# Nanobody variants against Paenibacillus NrdI

The target is the protein NrdI from Paenibacillus.

Target sequence: MLVAYDSKTGNVKRFIGKLKLPAVQIEEHMTIDEPYVLITYTTGFGQIPEKVSAFLGNNYANLKGIAASGNKNWGKLFANSADLIADQYNVPVIGKFELSGTFGDVERIKQEVSRVAAY

Starting nanobody, numbered sequentially along the chain: QVQLVESGGGLVQAGGSLRLSCAASGFTFSTYYMAWFRRAPGKEREFVAAISRSGDRTYYADSVKGRFTISRDHAKNTVSLQMNSLRPEDTAVYYCAAIYFLSSDSWGINATFYWGQGTRVTVSA

A model of the two together, with the target as the first chain:
């Protein structure tokens, strides 16, 4: 299962390094022709980053799951970009993690990636 | 040291109004976004409203748009929340927050929050 990601401050990129899965950082005009999961960050007041929204406009057909990084100080808006994407594209949220994630977060998201890959 | 002191909470009937105020000290007020969050019993803290450093942009949770107005006064170092058309579901402890973004590229991931102690708002049916 391919992992597509975007990272603004390095938090998601550090998490990707812990996953040890095939991964690509997204670009606005990139096309992914295989099933993938997206791991991204949350911006503003719980919003999807603009580059991520543009990427998904062209790549939603192969999206199988979404995870996001956030900051728990936002409370209900913690990692809310995952919820917005999941709602918009009808995919499961496979995880939420704080900043660059813990080993527990990595193991949980690895398990969820395997689960969505089987279906 | 950063201090945020909320006031203006209380008991109000549904349909009524309250104005919350937050006095800020111990930091350069104009360099921070100011926000209101709330926590109802047994629920997660949720975003209510925020205002930019200069006051030129405001942000609201969908549940409060059109009913609540955030404002700031740079001369008095205060942020206020005018709450109109109050509903029982607005019952919560309301927290003032000062938010400092460590990078212009990072809205909310690399933010430092300073919190007030909260003021209770109870809206009776």
């Amino acid at each position: 299962m391919l992992v597509a990601y975007d990272s603004k401050t390095g938090n998601v990129k550090r998490f990707i390094g812990k996953l040890k899965l095939p991964a690509v950082q997204i670009e606005e005009h990139m096309t992914i022709d295989e099933p993938y999961v997206l791991i991204t960050y949350t911006t503003g007041f719980g919003q999807i980053p603009e580059k991520v929204s543009a990427f998904l406009g062209n790549n939603y057909a192969n999206l199988k799951g979404i995870a996001a990084s956030g900051n728990k100080n936002w409370g209900k808006l913690f990692a809310n970009s995952a919820d917005l994407i999941a709602d918009q594209y009808n995919v499961p949220v496979i995880g939420k993690f704080e900043l660059s994630g813990t080993f527990g977060d990595v193991e949980r998201i690895k398990q969820e990636v395997s689960r969505v890959a089987a279906y | 040291q950063v201090q945020l002191v909320e006031s203006g909470g209380g008991l109000v009937q549904a349909g009524g109004s309250l104005r919350l105020s937050c006095a800020a000290s111990g930091f350069t007020f104009s360099t921070y976004y100011m926000a209101w969050f709330r926590r109802a019993p047994g629920k997660e803290r949720e975003f209510v409203a925020a205002i930019s450093r200069s006051g030129d942009r405001t942000y609201y949770a969908d549940s409060v748009k059109g009913r609540f107005t955030i404002s700031r006064d740079h001369a008095k170092n205060t942020v206020s929340l005018q709450m109109n058309s109050l509903r029982p579901e607005d019952t919560a402890v309301y927290y003032c927050a000062a938010i400092y973004f460590l990078s212009s590229d990072s809205w909310g991931i690399n933010a430092t929050f300073y919190w007030g102690q909260g003021t209770r708002v109870t809206v009776s049916a």

All structures and effects of sequence changes described here come from computational prediction, not measurement.

## D105Q/A111H

Changing two CDR3 residues of the binder, D105Q/A111H, is predicted to be deleterious. The pair removes a negative charge and replaces a methyl group with a ring. Neither the start nor the variant is placed reliably on the target, so contacts cannot explain the result.

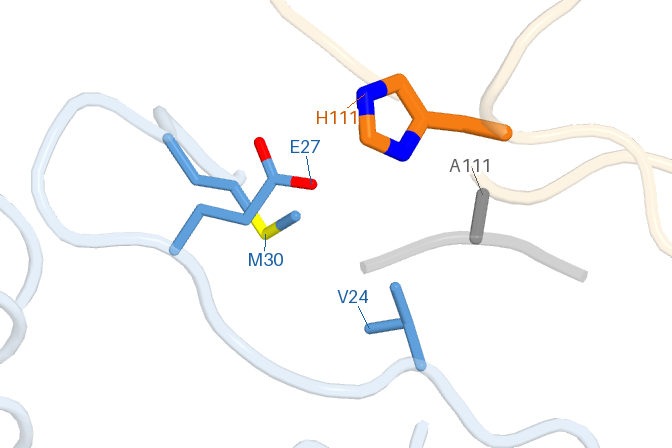
A111H near target V24, E27 and M30, with the old binder laid onto the new pose; the old side chain is gray, the new one orange and the target residues blue. Here and below, any dashes link polar atoms that lie close in one sampled model; the text follows the consensus of the predictions, so the two can differ.

## F113M

With F113M in CDR3, predicted affinity decreases relative to the start. A flexible chain replaces an aromatic ring, but both poses are too uncertain to interpret. The start remains the best design so far.

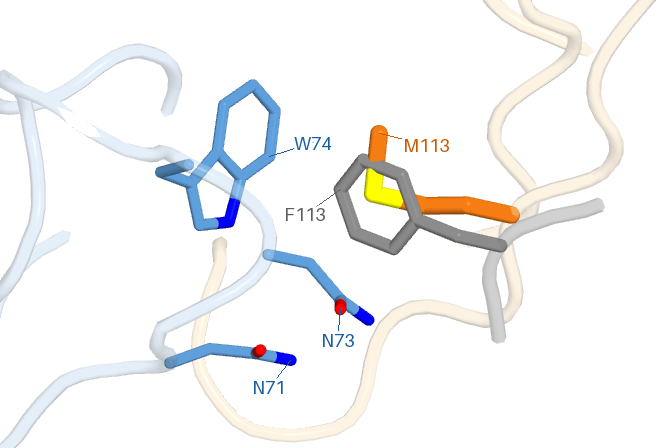
F113M with target N71, N73 and W74.

## I109D

The CDR3 variant I109D is expected to be a stronger binder than the start. The nanobody now takes a well-defined position, with D109 against target G70. A short, charged side chain may suit this spot better than a branched hydrophobic one, though there are no dependable earlier contacts to compare. I109D is carried forward.

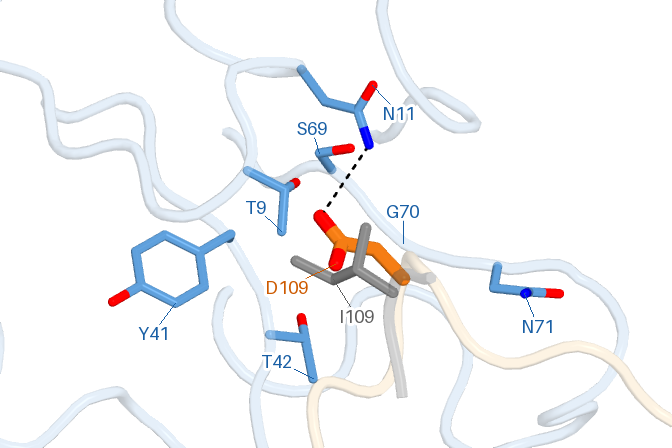
I109D among target T9, N11, Y41, T42, S69, G70 and N71.

## Y59W

Y59W, in CDR2, is predicted to be neutral. Tyrosine and tryptophan both rest against target F45, and the larger ring system appears to add nothing. Y59 stays.

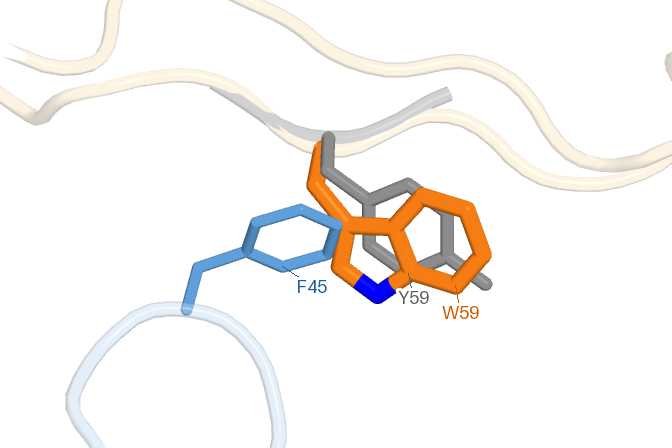
Y59W beside target F45.

## F113M on the I109D background

Made again with D109 present, F113M gives a far poorer predicted binder. In the best design so far, binder F113 lies against N73 and W74 in a target helix; with methionine, the pose becomes uncertain. Methionine is also hydrophobic, which suggests that this property alone is not enough here.

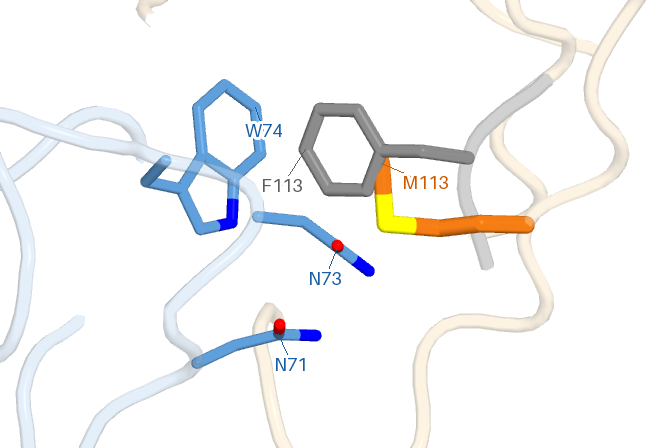
F113M near target N71, N73 and W74.

## F113Q

Predicted affinity falls sharply with F113Q, and the binder has no reliable placement. A flexible, polar amide is probably a poor substitute for the flat, nonpolar surface that phenylalanine offers target N73 and W74.

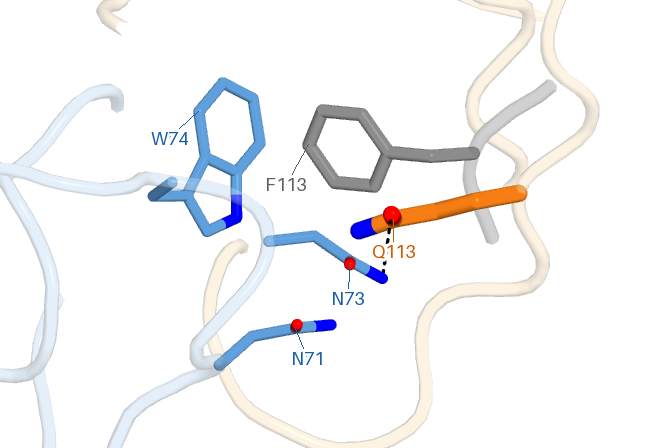
F113Q with target N71, N73 and W74.

## G108S

G108S, in CDR3, is predicted to be beneficial. Glycine contributes only a hydrogen bond from its backbone to target W74. Serine keeps it, bonds to the backbone of target T42 through both its own backbone and its hydroxyl, and fits against target T43 and W74. A small polar side chain seems well suited to linking CDR3 to this target loop. The best design so far now carries G108S/I109D.

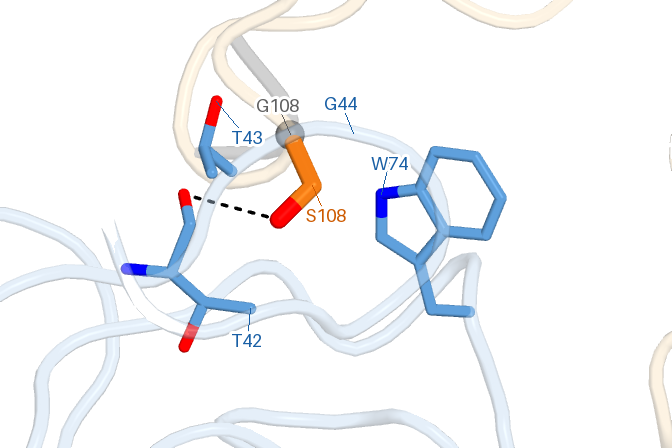
G108S among target T42, T43, G44 and W74.

## F113L

The F113L variant is expected to be a much weaker binder. The ring that meets target N73 and W74 is gone, and the complex is no longer well defined. As with methionine, a nonaromatic hydrophobic side chain apparently cannot reproduce its fit.

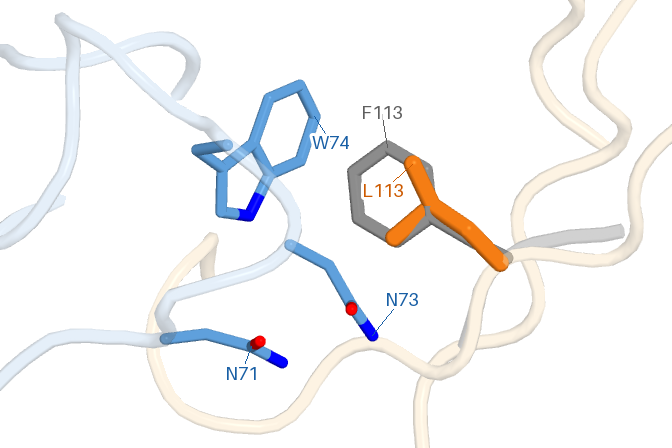
F113L beside target N71, N73 and W74.

## Y59L/S108N

Together, Y59L in CDR2 and S108N in CDR3 decrease predicted affinity. Binder L59 still touches target F45. N108 retains the backbone hydrogen bonds, but its side chain bonds to target W74 and the G44 backbone instead of the T42 backbone. Elsewhere, binder E44 loses contact with target G75. New hydrogen bonds thus do not guarantee an improvement, and the loss cannot be assigned to either change alone.

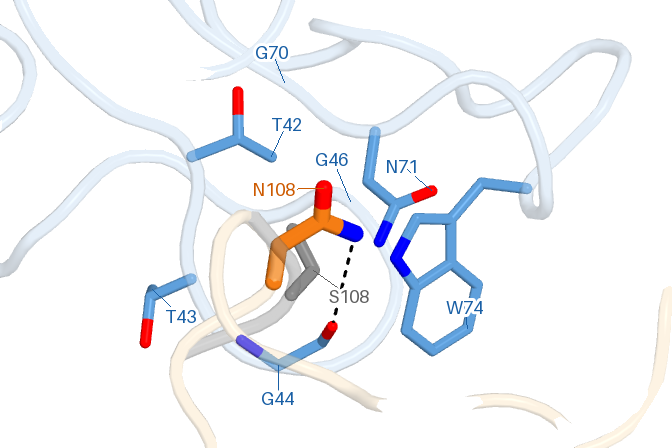
S108N with nearby target residues, including T42, T43, G44 and W74.

## I99V/F113S

The CDR3 pair I99V/F113S is predicted to be strongly deleterious. Both original residues contact target W74, both replacements are smaller, and the resulting pose is unreliable. The other changes at 113 suggest that F113S could be enough to cause this, but the effect of I99V is not isolated.

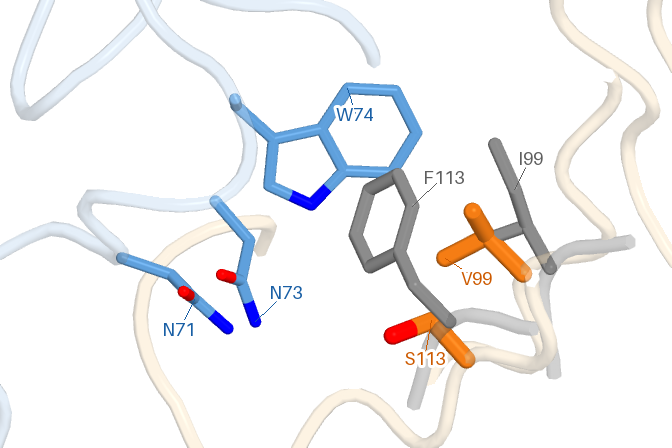
I99V/F113S with target N71, N73 and W74.

## F113H

F113H yields a much poorer predicted binder, with no trustworthy placement. Histidine keeps a flat aromatic ring, but a smaller and more polar one, which may match target N73 and W74 less well.

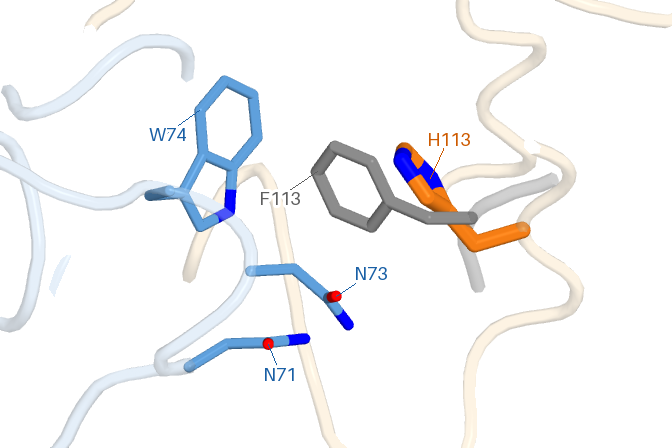
F113H near target N71, N73 and W74, with the variant laid onto the earlier design's pose.

## S108D/A111T

Predicted affinity decreases with S108D/A111T, both in CDR3. In the best design so far, the binder's S108 hydroxyl bonds to the backbone of target T42, and its A111 backbone bonds to target N71. The variant's contacts are too uncertain to read. A charge at 108, a branched side chain at 111, or both could be responsible.

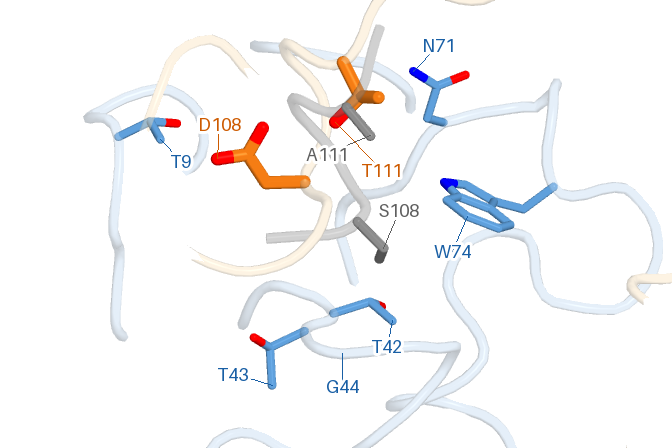
S108D/A111T among target T9, T42, T43, G44, N71 and W74.

## S108R

S108R is expected to make a weaker binder. Arginine spreads along target T42 to F45, touches W74 and bonds to the G44 backbone, but gives up serine's hydrogen bonds to T42. Binder F101 also loses contact with target W74, and binder S106 loses its backbone bond to target G44. The long side chain seems to gain contact at its neighbours' expense, and S108 stays.

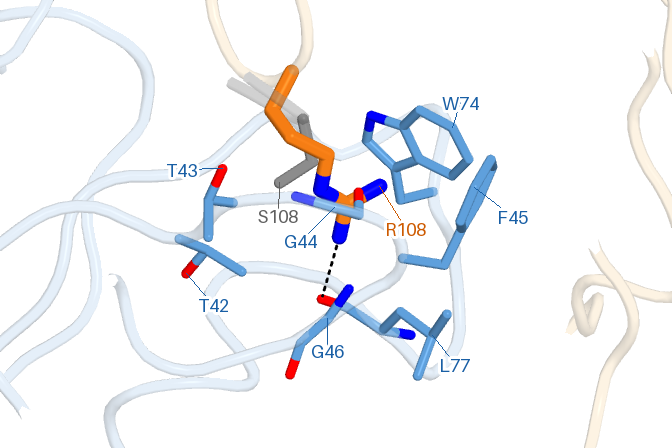
S108R with target T42 to G46, W74 and L77.

## Y59W/F113L

Combining Y59W with F113L causes a large drop in predicted affinity. The original residues meet target F45 and N73/W74 respectively, whereas the variant cannot be positioned with confidence. Y59W alone is neutral on an earlier background and F113L alone is strongly deleterious in the predictions, so leucine is the likely cause.

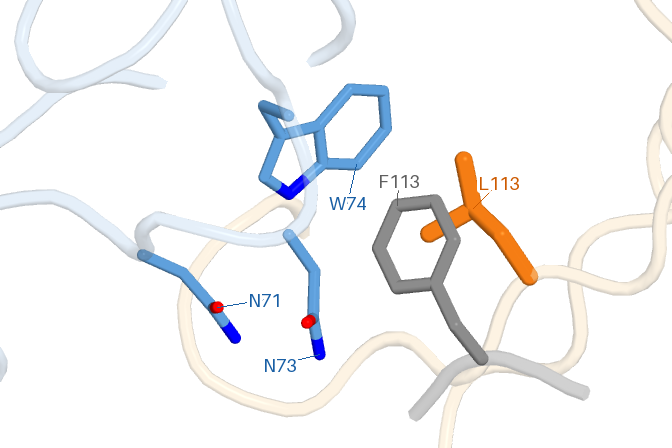
F113L near target N71, N73 and W74.

## A111Y

A111Y is predicted to be highly deleterious. Alanine bonds to target N71 through its backbone, which tyrosine could in principle also do, yet the binding mode becomes uncertain. There may be too little room for a large ring where CDR3 approaches the target so closely.

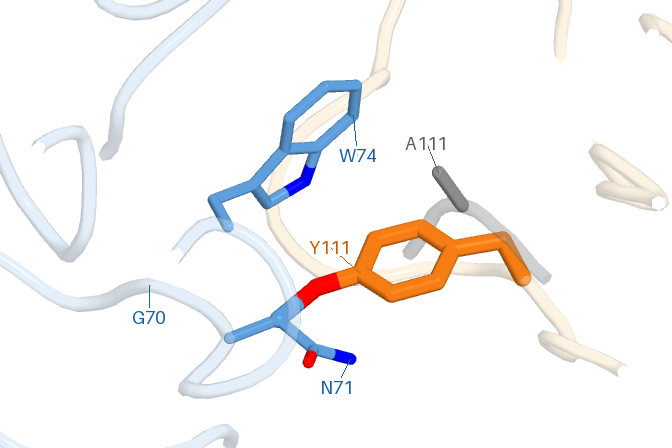
A111Y beside target G70, N71 and W74.

## F113Y

The F113Y variant is a far poorer predicted binder and lacks a dependable pose. It adds only a hydroxyl to the ring lying against target N73 and W74. That group may be crowded, or buried without a hydrogen-bond partner.

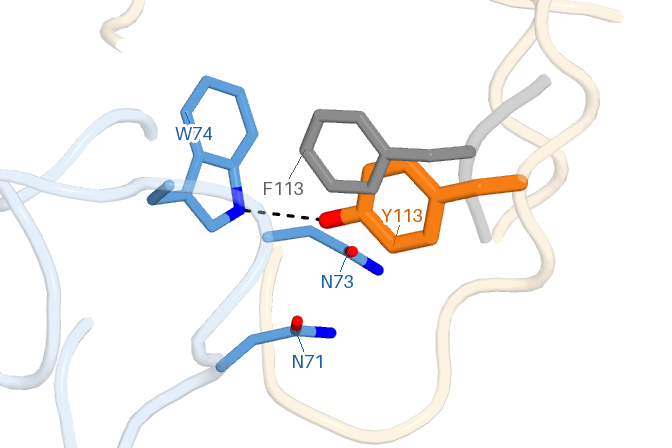
F113Y with target N71, N73 and W74.

## F113W

With F113W, predicted affinity decreases steeply, and the placement is again doubtful. Tryptophan is aromatic but bulkier, so the surface at target N73 and W74 appears to select for phenylalanine's particular size and shape. G108S/I109D remains the best design so far.

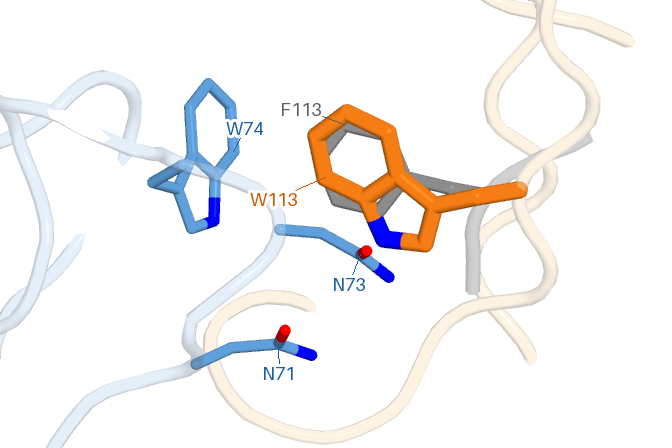
F113W beside target N71, N73 and W74.

## S106L/W107D

The adjacent CDR3 changes S106L/W107D are expected to give a much stronger binder. L106 keeps serine's backbone bond with target G44, adds one to target T43, and lies against target G44 and F45. At 107, a tryptophan that contacts target K8, T9 and Y41 gives way to an aspartate that only grazes T9.

Neighbouring contacts shift too. Binder S108 gains a hydrogen bond to the backbone of target G44, and binder D109 gains bonds to target S69 and, through its backbone, N71. Binder E44 and N110 lose their packing against target G75 and T9 respectively. Leucine may supply useful nonpolar contact while removal of the bulky tryptophan lets the loop settle, but neither change is tested alone. Both are kept.

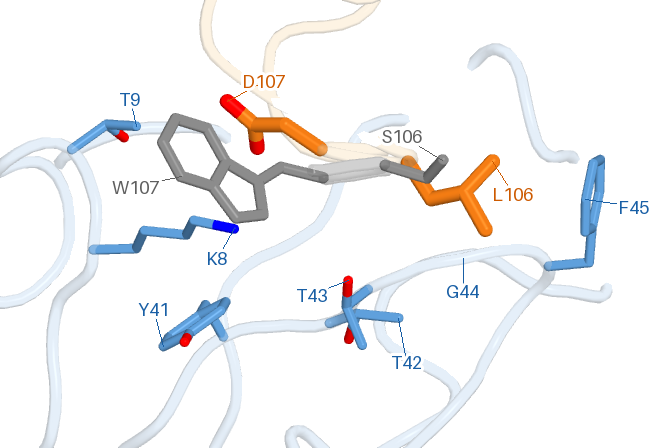
S106L/W107D among target K8, T9 and Y41 to F45.

## Final design: S106L/W107D/G108S/I109D

The best design overall carries four consecutive CDR3 changes. It is a far better predicted binder than the start, and its interface is modelled with confidence.

Final sequence: QVQLVESGGGLVQAGGSLRLSCAASGFTFSTYYMAWFRRAPGKEREFVAAISRSGDRTYYADSVKGRFTISRDHAKNTVSLQMNSLRPEDTAVYYCAAIYFLSSDLDSDNATFYWGQGTRVTVSA

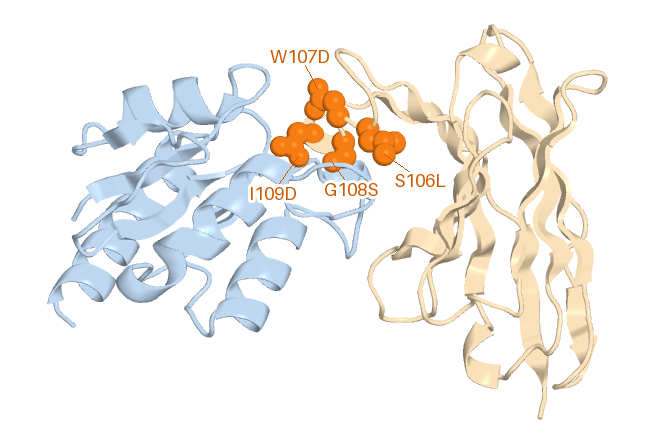
The whole final complex, with the target pale blue, the binder pale orange and the side chains that differ from the start as orange spheres.

## What this target wants from a binder

The predictions favor nonpolar cover for two aromatic target residues. Target W74 is met by binder F37, I99, F101 and F113, and target F45 by binder Y33, F47, A50, Y59 and L106. Position 113 calls for phenylalanine, since every replacement tried lowers predicted affinity, whereas 59 accepts tyrosine or tryptophan.

They also favor compact CDR3 residues that bring the loop within hydrogen-bonding reach of the target: serine at 108 for the target's T42 and G44 backbone, aspartate at 109 for target S69, and alanine at 111 beside target N71. Leucine at 106 and aspartate at 107 are supported as a pair. Other modelled contacts are untested, including binder N110 with target T9 and N11, framework residues E44 to E46 with target K76, and framework W115 with target N73.

The predictions argue against replacing F113, even with another aromatic residue, and against bulky side chains such as arginine at 108 or tyrosine at 111. Asparagine and aspartate at 108 also look unfavorable, though each appears only alongside a second change.